# Designing a helical minibinder for arsenate reductase ArsC

How can a small protein cover a surface where aromatic rings lie beside charged side chains? Rings favor nonpolar company, while charges need water or a polar partner, and a helix must serve both within a few turns. That is the problem posed by this site on ArsC, an arsenate reductase from Pseudomonadota. Every structure and outcome below is computed, and none has been tested in the laboratory.

Target sequence: MSDRVFNVLFLCKGNSARSIIAEAYLRSRNNSRLRAFSAGSTPLGYVQPLALDVLREAGVSTEGLRSKSWNEFSGPNAPVMDLVINLCEETRGEDCPSWPGRPATAYWAIPDPAAIKGTEIQKRVAYAHALTYLKRRADFLEHFSPEQLANLARHKYTGPSLDDDQGATA

Starting binder: MDKEKIEKKLKKLKELLKEAKETFKDLKEAIKKAGGGREVILETKLEDVEMNIMDLAFIISVIEFLMNQ

Predicted complex (target, then binder):
Amino acid sequence: MSDRVFNVLFLCKGNSARSIIAEAYLRSRNNSRLRAFSAGSTPLGYVQPLALDVLREAGVSTEGLRSKSWNEFSGPNAPVMDLVINLCEETRGEDCPSWPGRPATAYWAIPDPAAIKGTEIQKRVAYAHALTYLKRRADFLEHFSPEQLANLARHKYTGPSLDDDQGATA
Amino acid sequence: MDKEKIEKKLKKLKELLKEAKETFKDLKEAIKKAGGGREVILETKLEDVEMNIMDLAFIISVIEFLMNQ
Repeated sequence: MSDRVFNVLFLCKGNSARSIIAEAYLRSRNNSRLRAFSAGSTPLGYVQPLALDVLREAGVSTEGLRSKSWNEFSGPNAPVMDLVINLCEETRGEDCPSWPGRPATAYWAIPDPAAIKGTEIQKRVAYAHALTYLKRRADFLEHFSPEQLANLARHKYTGPSLDDDQGATA
Repeated sequence: MDKEKIEKKLKKLKELLKEAKETFKDLKEAIKKAGGGREVILETKLEDVEMNIMDLAFIISVIEFLMNQ
């Protein structure tokens, strides 16, 4: 009812695919308590056509999407973010800007669909997979309170080992 | 937190993870029996399933972490 709007910034390197898809999908949820943004550490300056295609095919609006620098979110007049979600592993350890308000930061990397070199079909499949993964990352955010989401910065994950057959720490 | 909705979502994700692990095992066996061009196609599918497994395991870990805070 009187809940404040919780601002979520999705980051990737180029702000042309992964973070764009995440922003568009979360925005399409029309949750009055959540507002989605995206940016890149090295923005390409355009949105990948296949990112727009996969969103349109899923019925998600692409209006207003653009590739932009994360510096747009670090200045004194930038909107204050509550949560920053990093979607690419390359940005772990990069010199991020100091974000106004010191938001929680989470590392939720997914594979880069724009890196696929194969056929047009293989590229489209990669973007469909990215949308699947980003839906999973976004869908539960509305079910947790701002205090709970702030704890994401403390989450440590080593992942299931695909080397389980090699007897890791069993 | 909407605990019932989160638990239902978590249960579904765990079912998907189980199914993906079974598919991964089946594809590994199929690759052992295949040759030529079919092996390459199956290896691509295996990579896709591997990524799906990693994604599902990651999201389950995040949700469980948040539920225990």

The binder has 69 residues, and all substitutions are made in it. Residues numbered above 100 belong to the target. The binder's second helix supplies positions 48 to 67, running from His129 past Arg136, Arg137, Trp108 and Phe140 to His155. Its first helix, which includes positions 5 to 24, begins beside His143 and Phe144. Both ends of the chain are loops.

Each mutant is built on the running best and compared with it. Substitutions arrive in groups, so no single one can be assigned the outcome.

## The middle of the second helix

What does Met51→Tyr + Asp55→Val + Leu56→Gln + Ile59→Trp do to the starting design?

Prediction: The mutant ranks far lower, and no reliable binding arrangement emerges. In the starting design, Met51 rests on Pro111, Asp55 forms salt bridges with Arg136 and Arg137, Leu56 lies against Arg136, and Ile59 touches both arginines and Phe140. Valine cannot pair with a charge and tryptophan may be too large, though neither explanation can be checked without a trustworthy structure.

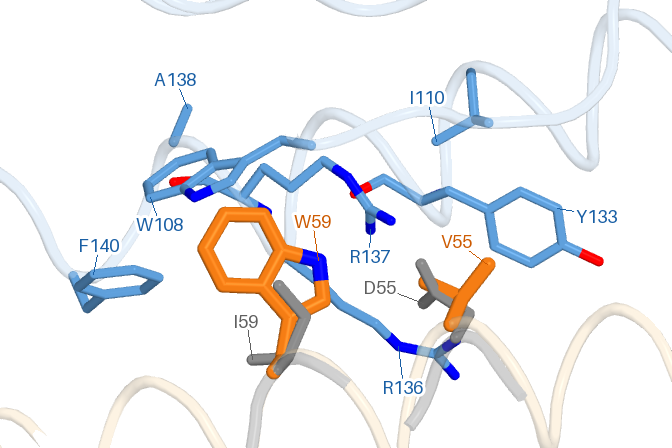
Ile59→Trp and Asp55→Val are laid onto the earlier design's pose near Arg136, Arg137 and Phe140, with old side chains gray, new ones orange and target residues blue. Throughout, dashed lines are the polar contacts of just the one model drawn; a bond that most other predictions lack is treated as absent in the text.

How does the starting design respond to Phe24→Tyr + Met51→Leu + Met54→Asp + Ala57→Phe?

Prediction: Computed binding goes up, and this mutant becomes the running best. Tyr24 reaches Leu162, whereas phenylalanine had no consistent target contact. Phe57 settles on Pro160, where alanine only grazed Tyr157. Leu51 keeps the Pro111 contact, and position 54 stays marginal. Added packing of rings against the target's nonpolar loop residues is a plausible source of the gain.

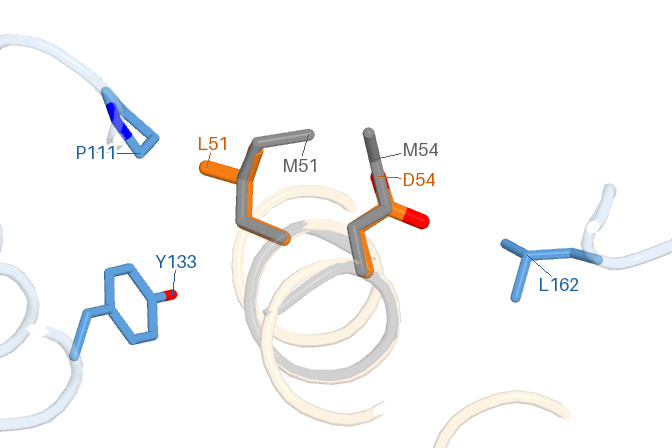
Met51→Leu and Met54→Asp are shown with Pro111, Tyr133 and Leu162.

What follows from Lys9→Met + Leu16→Gln + Ile59→Val + Ser61→Asp?

Prediction: The modelled interaction gets stronger, so these substitutions are carried forward with the previous four. Met9 retains lysine's contacts with Asp139 and Phe140 and adds His143. Gln16, like leucine, only brushes Arg136. Val59 keeps isoleucine's partners, and Asp61, like serine, hydrogen-bonds to His155 and lies against Tyr157. A flexible, uncharged methionine may suit the neighboring rings, and a carboxylate may suit His155. The gain comes despite a lost backbone hydrogen bond between Asn52 and Tyr133.

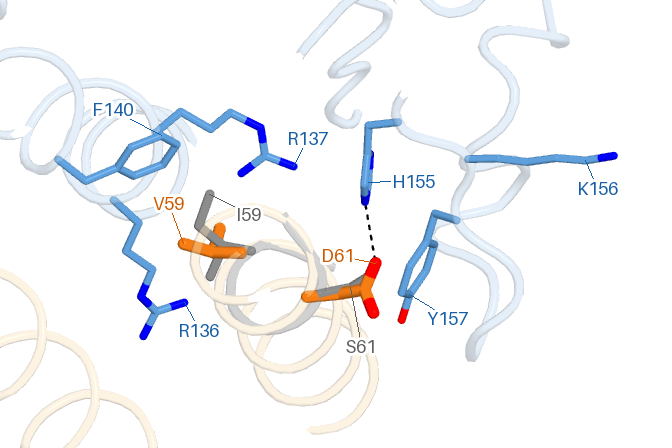
Ile59→Val and Ser61→Asp are shown with Arg136, Arg137, Phe140, His155 and Tyr157.

Where does Ile6→Thr + Phe58→Glu + Val59→Tyr + Gln69→Ser rank?

Prediction: It ranks far below the running best. Thr6 trades packing on His143 and Phe144 for a hydrogen bond to His143. Glu58 stays beside Trp108 and Tyr157 but loses Arg137, as does Tyr59, which now hydrogen-bonds to the Arg136 backbone. Ser69 gives up the hydrogen bond to Arg154. Placing a carboxylate between aromatic rings probably costs more in lost hydration than it returns.

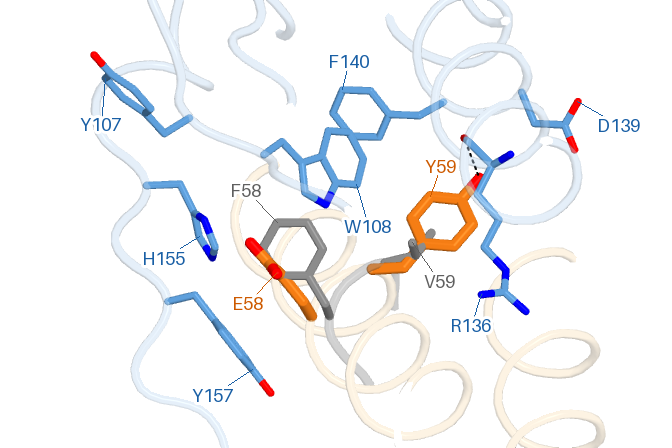
Phe58→Glu and Val59→Tyr are shown with Trp108, Arg136, Phe140 and Tyr157.

## The arginine pair and its flanks

What is the effect of Asn52→His + Asp55→Phe + Asp61→Asn + Met67→Tyr?

Prediction: The set is predicted to destabilize the complex severely. Position 52 loses its hydrogen bond to Arg136, and Phe55 merely rests on that arginine, without either salt bridge. Asn61 no longer bonds to His155, and Tyr67 leaves Phe144. The binder shifts and its N-terminal contacts loosen, suggesting that the lost polar pairings help hold it in register.

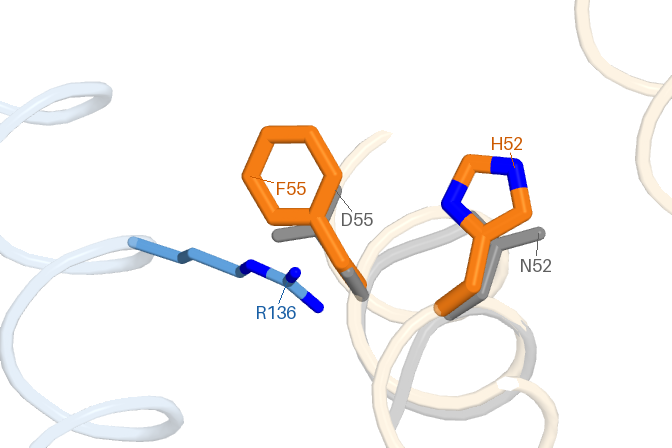
Asp55→Phe and Asn52→His are shown near Arg136, with the old binder laid onto the new pose.

How does Gln16→Glu + Asp48→His + Phe65→Ser + Gln69→Leu fare?

Prediction: The mutant is predicted to bind more weakly. Glu16 gains a salt bridge to Arg136, and His48 contacts His129 as aspartate did. Ser65, however, hardly reaches His155, whereas phenylalanine covered Asn151, Arg154 and His155. Leu69 cannot hydrogen-bond to Arg154. The losses at this end of the binder apparently outweigh the new charge pair.

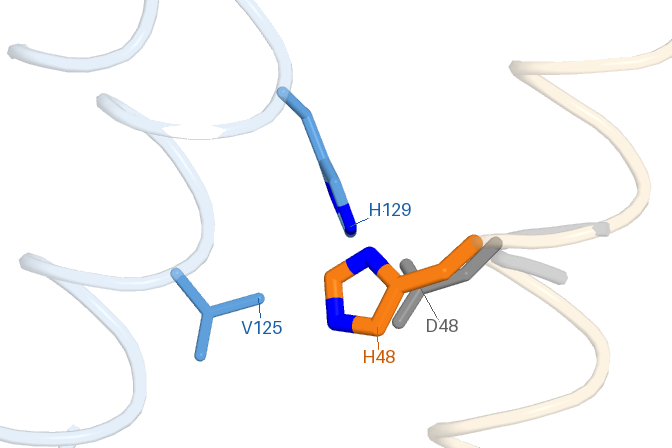
Asp48→His is shown with Val125 and His129.

What happens with the closely related side chains of Asp48→Gln + Asp54→Asn + Leu56→Val + Ile63→Leu?

Prediction: Computed binding falls steeply. Gln48 still meets His129 and Val56 still meets Arg136. Asn54 slackens the contact that Asp54 makes with Leu162 in the running best. Leu63 adds Phe144 to its Phe140 contact, while Met67 loses Phe144. These small changes do not explain so large a drop, although removing two negative charges near a basic surface could contribute.

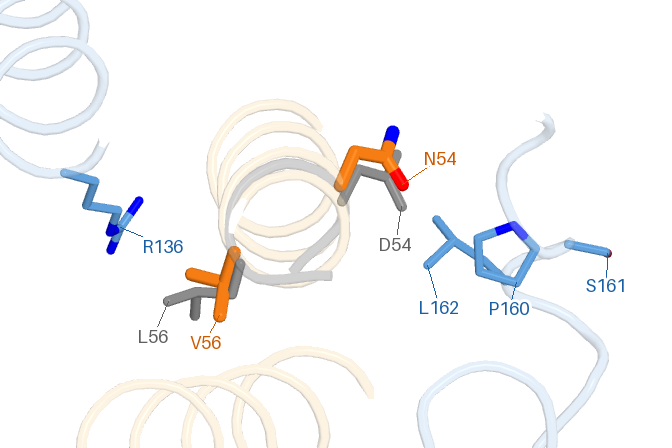
Asp54→Asn and Leu56→Val are shown with Arg136, Pro160 and Leu162.

And what of Ile6→Leu + Leu51→Glu + Leu56→Asp + Asp61→Ile?

Prediction: This mutant ranks much lower and cannot be placed on the target with confidence. Acids replace the leucines that lay on Pro111 and Arg136, and isoleucine cannot supply Asp61's hydrogen bond to His155. Leu6 reshapes the side chain that met His143 and Phe144. Position 56 may need to cover the arginine's hydrocarbon stem more than to match its charge.

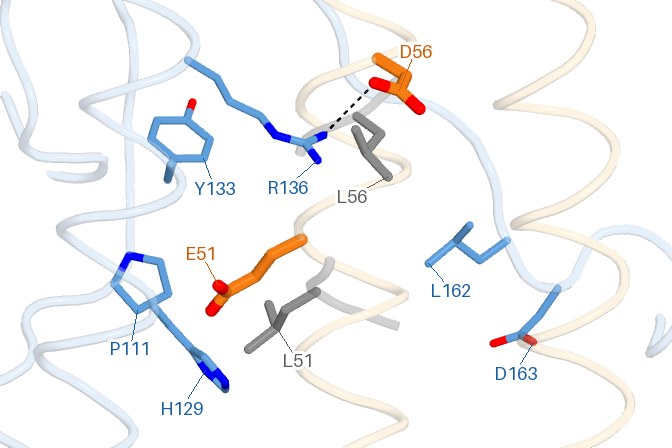
Leu51→Glu and Leu56→Asp are shown with Pro111, Tyr133 and Arg136.

## The aromatic surface around Trp108 and Phe140

What does Met1→Phe + Leu51→Ile + Asp55→Asn + Leu66→Met bring?

Prediction: The modelled interaction becomes much weaker. Phe1 keeps Phe144 and Gln148, but the binder residues just after it lose His143. Ile51 moves from Pro111 to His129, Thr132 and Tyr133, and Met66 exchanges Phe140 for Gln148. Asn55 hydrogen-bonds to Arg137 and the target backbone, yet a neutral amide cannot form salt bridges, which may matter more.

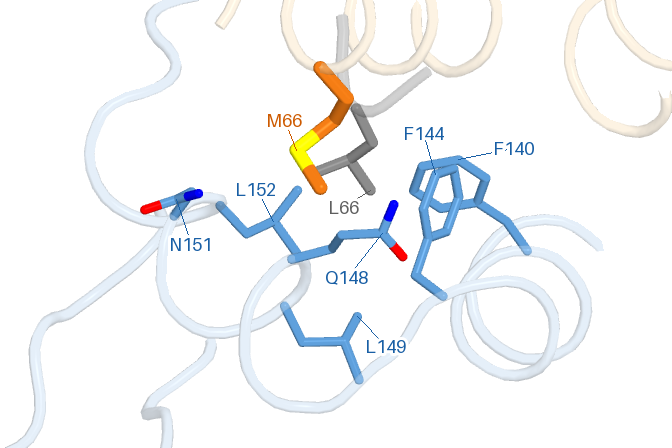
Leu66→Met is shown with Phe140, Phe144, Gln148 and Leu152.

How does the complex take Phe58→Trp + Phe65→Tyr + Leu66→Val + Gln69→Leu?

Prediction: It is predicted to be strongly destabilized. Trp58 keeps Trp108, Arg137 and Tyr157, but neighboring Val59 loses Arg137 and Phe140, so the larger ring may be propping the helix away. Tyr65 retains only His155, the shorter Val66 exchanges Leu152 for Gln148, and Leu69 forfeits the hydrogen bond to Arg154.

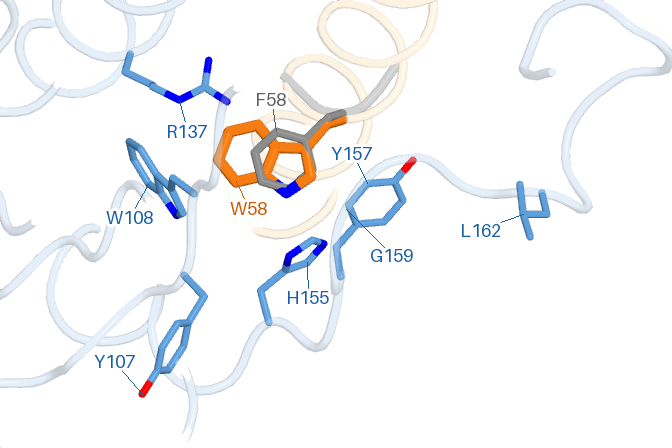
Phe58→Trp is shown with Trp108, Arg137, His155 and Tyr157.

What results from Gln16→Tyr + Phe58→Tyr + Val62→Met + Phe65→Ser?

Prediction: Computed binding goes down sharply. Tyr16 finds no stable partner. Tyr58 adds His155 and a hydrogen bond to the Tyr107 backbone, while Met62 adds Leu152 to valine's Trp108, Phe140 and His155. Against these gains, Ser65 surrenders most of the ring's contacts and Gln69 loses its bond to Arg154. Additional contacts need not mean a better fit.

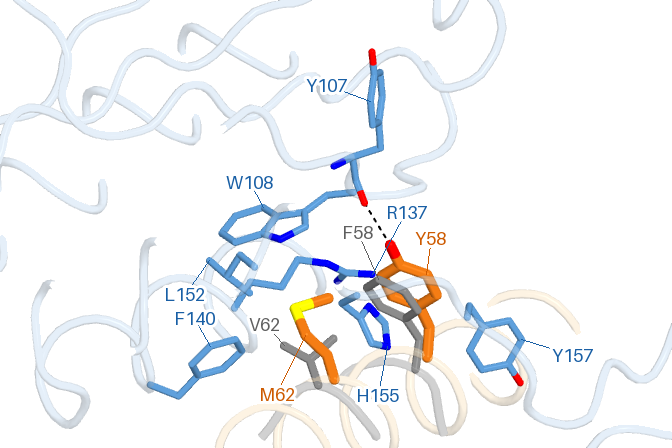
Phe58→Tyr and Val62→Met are shown with Tyr107, Trp108, Phe140 and His155.

What is expected of Asp2→Leu + Asp61→Leu + Phe65→Tyr + Leu66→Met?

Prediction: The mutant is predicted to bind far more weakly. Leu2 loses the backbone hydrogen bond to His143, Leu61 cannot bond to His155, and Tyr65 only skims that histidine. Met66 keeps leucine's partners and adds Gln148, but Val59 leaves Arg137 and Val62 leaves Trp108. Weakening the hold on both histidines may loosen the center too.

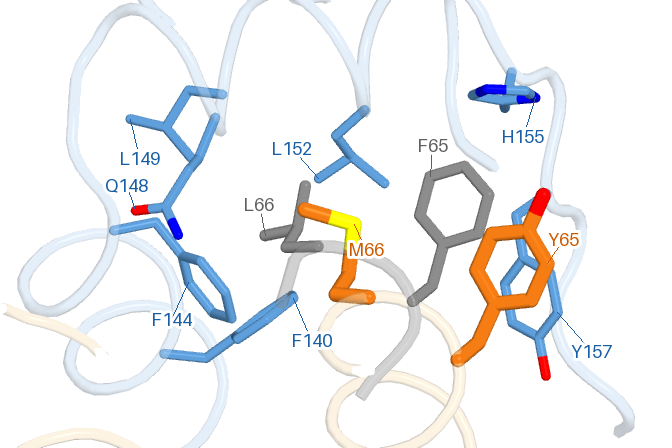
Leu66→Met and Phe65→Tyr are shown with Phe140, Phe144, Leu152 and His155.

Where does Asp54→Ser + Phe58→Tyr + Val62→Met + Leu66→Trp leave the design?

Prediction: It ranks much lower. Ser54 loses Leu162, and Tyr58 again bonds to the Tyr107 backbone but now misses Arg137. Trp66 touches only Phe144 and Gln148. Val59, Met62 and Trp66 all lack the Phe140 contact that their positions had, which suggests that this much bulk keeps the helix from seating.

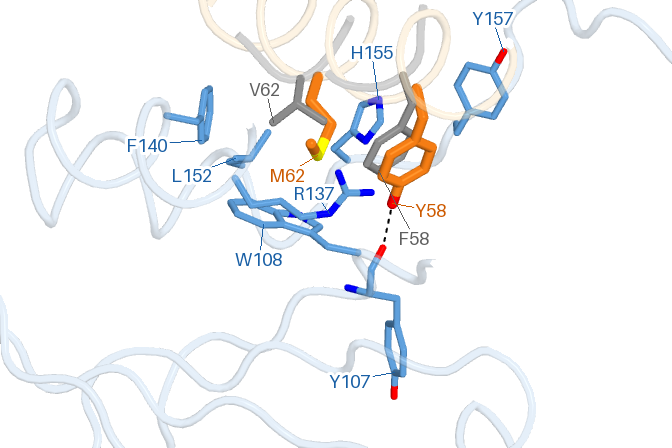
Phe58→Tyr and Val62→Met are shown with Trp108, Arg137, Phe140 and Leu152.

What about Ile6→Val + Gln16→Leu + Val59→Ala + Val62→Ser?

Prediction: The ranking drops a long way, with no dependable model of the complex. Val6 shortens the side chain that met His143 and Phe144, and Leu16 restores the starting residue near Arg136. Both replaced valines lay on Phe140, so alanine and polar serine probably leave that ring poorly covered.

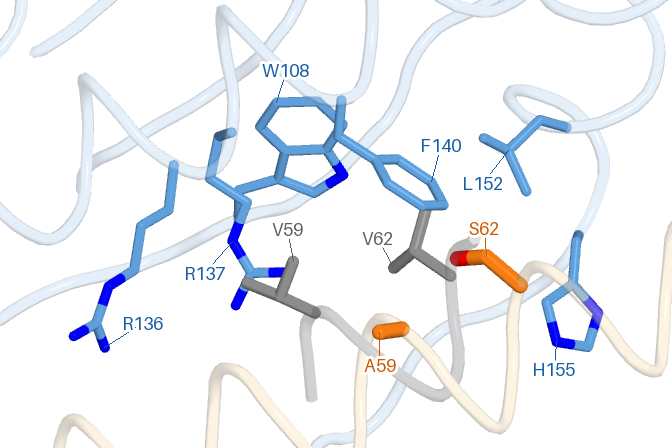
Val62→Ser and Val59→Ala are shown with Trp108, Arg136, Phe140 and His155.

## The first helix, the chain ends and the central face

How does Met9→Phe + Leu13→Tyr + Asp54→Glu + Phe65→Asn compare?

Prediction: The modelled interaction is much weaker. Phe9 exchanges Phe140 for Phe144, and Tyr13 keeps Arg136 while adding a hydrogen bond to Asp139. Glu54 only grazes Leu162, and Asn65 bonds to His155 but abandons Asn151 and Arg154. Ile6 also loses His143 and Val59 loses Arg137. The new polar contacts appear not to repay the disturbed packing.

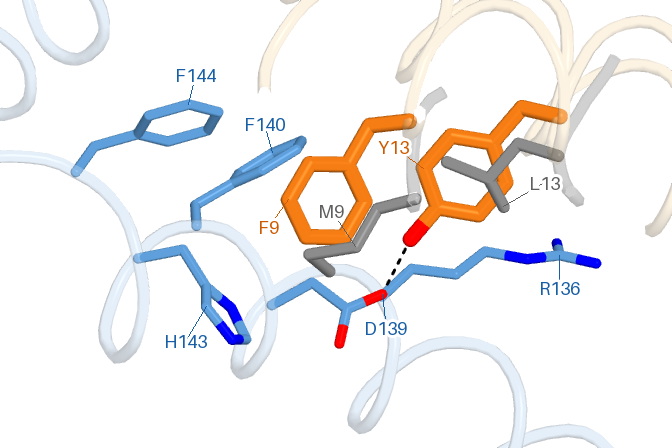
Met9→Phe and Leu13→Tyr are shown with Arg136, Asp139, Phe140 and His143.

What comes of Ile6→Ala + Phe57→Trp + Phe58→Met + Gln69→Glu?

Prediction: Computed binding drops markedly. Trp57 spreads from Pro160 onto Tyr157, Ser161 and Leu162, and Glu69 forms a salt bridge with Arg154. But Ala6 loses His143 and Phe144, while Met58 keeps only Tyr157. Gains at the edges seem unable to replace the packing at positions 6 and 58.

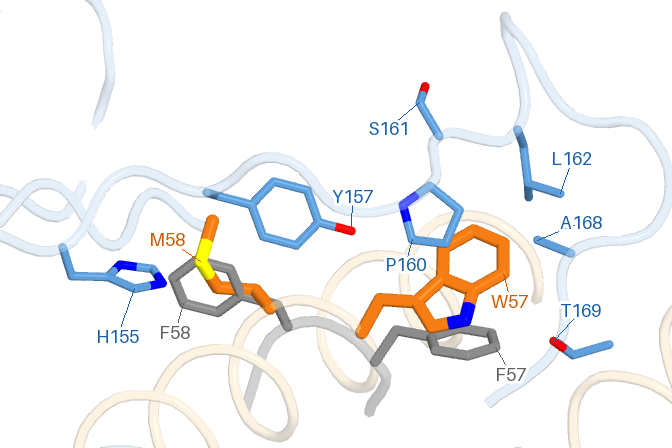
Phe57→Trp and Phe58→Met are shown with Tyr157, Pro160, Ser161 and Leu162.

What does Met1→Arg + Leu56→Val + Phe58→Ser + Leu66→Phe do?

Prediction: It is predicted to destabilize the complex greatly. Arg1 leaves Phe144 and Gln148, while Val56 stays on Arg136. Ser58 hydrogen-bonds to Trp108 but no longer packs against it or Arg137. Phe66 keeps leucine's partners and adds Gln148, Leu149 and Asn151, which presumably cannot make up for the space vacated at position 58.

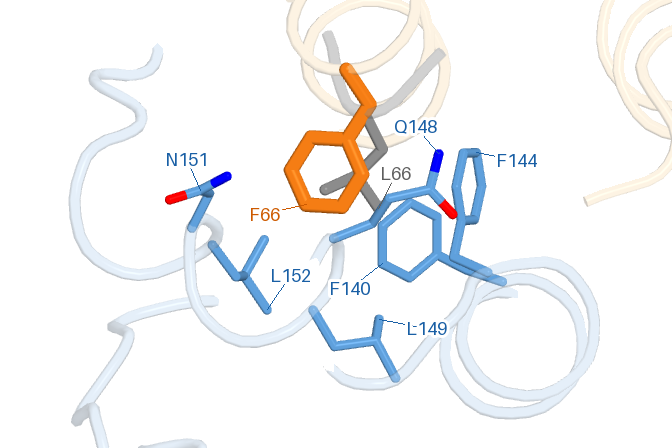
Leu66→Phe is shown with Phe140, Phe144, Gln148, Leu149 and Leu152.

How does Asn52→Tyr + Leu56→Trp + Phe58→Tyr + Val62→Lys rank?

Prediction: It ranks far lower, and its position on the target is unresolved. Large rings replace Asn52, which hydrogen-bonded to Arg136, and Leu56, which lay against it. Tyr58 adds a hydroxyl near Trp108, and Lys62 brings a charge to where valine met Trp108, Phe140 and His155. Crowding and a buried charge are both plausible causes.

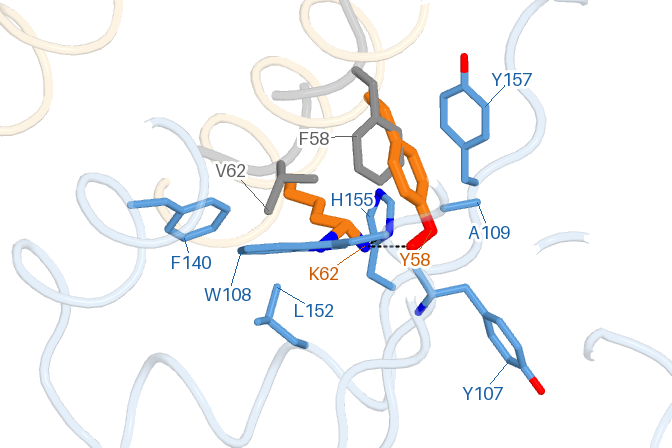
Phe58→Tyr and Val62→Lys are shown with Trp108, Phe140, His155 and Tyr157.

What is the outcome of Asp2→Arg + Leu13→Ile + Asp55→Thr + Gln69→Arg?

Prediction: The mutant is expected to bind much more weakly. Arg2 loses the backbone bond to His143 and approaches the target's Arg33, while Arg69 sits close to Arg154, so both ends probably meet repulsion. Ile13 loses Arg136. Thr55 hydrogen-bonds to Arg136 but gives up both salt bridges.

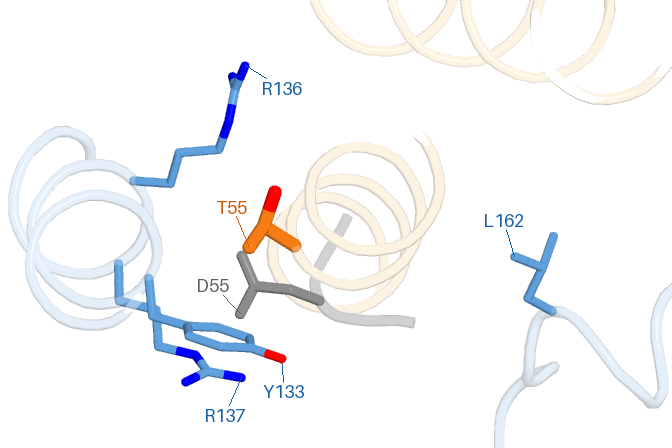
Asp55→Thr is shown with Tyr133, Arg136, Arg137 and Leu162.

## What the ArsC surface asks of a binder

The best design overall is the third mutant, which combines Phe24→Tyr + Met51→Leu + Met54→Asp + Ala57→Phe with Lys9→Met + Leu16→Gln + Ile59→Val + Ser61→Asp. It ranks higher than the start, and its interface is predicted with confidence.

Final binder: MDKEKIEKMLKKLKEQLKEAKETYKDLKEAIKKAGGGREVILETKLEDVELNIDDLFFVIDVIEFLMNQ

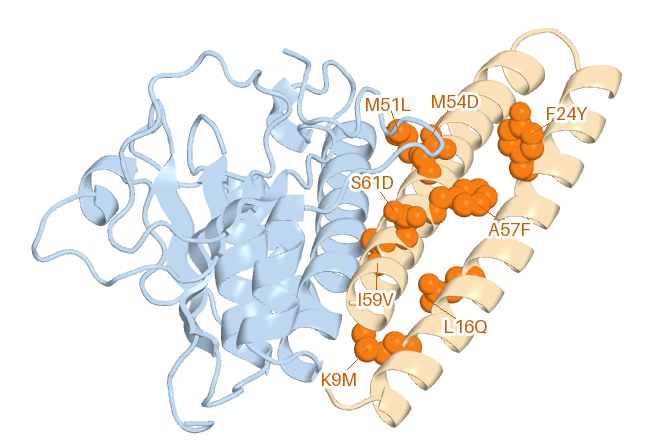
The whole final complex is shown with the target pale blue, the binder pale orange and the side chains that differ from the start as orange spheres.

These preferences are inferred from grouped substitutions. The predictions favor a closely fitted nonpolar face on the second helix: phenylalanine at 58 against Trp108, Arg137 and Tyr157, with modest aliphatic side chains at 59, 62, 63 and 66 around Phe140. Leu51 covers Pro111, Leu56 lies along Arg136, Phe57 meets Pro160, and Phe65 covers Asn151, Arg154 and His155. On the first helix, Ile6 and Met9 extend the packing over His143 and its aromatic neighbors.

They also favor specific polar partners: aspartate at 55 for the arginine pair, asparagine at 52 for Arg136, aspartate or serine at 61 for His155, and glutamine at 69 for Arg154. The backbone of Asp2 bonds to His143.

The predictions argue against neutralizing position 55, putting charges on the nonpolar face, greatly enlarging or shrinking its side chains, and placing arginine at the chain ends near the target's own arginines. Above all, they favor preserving the central fit over adding a hydrogen bond or salt bridge at its expense.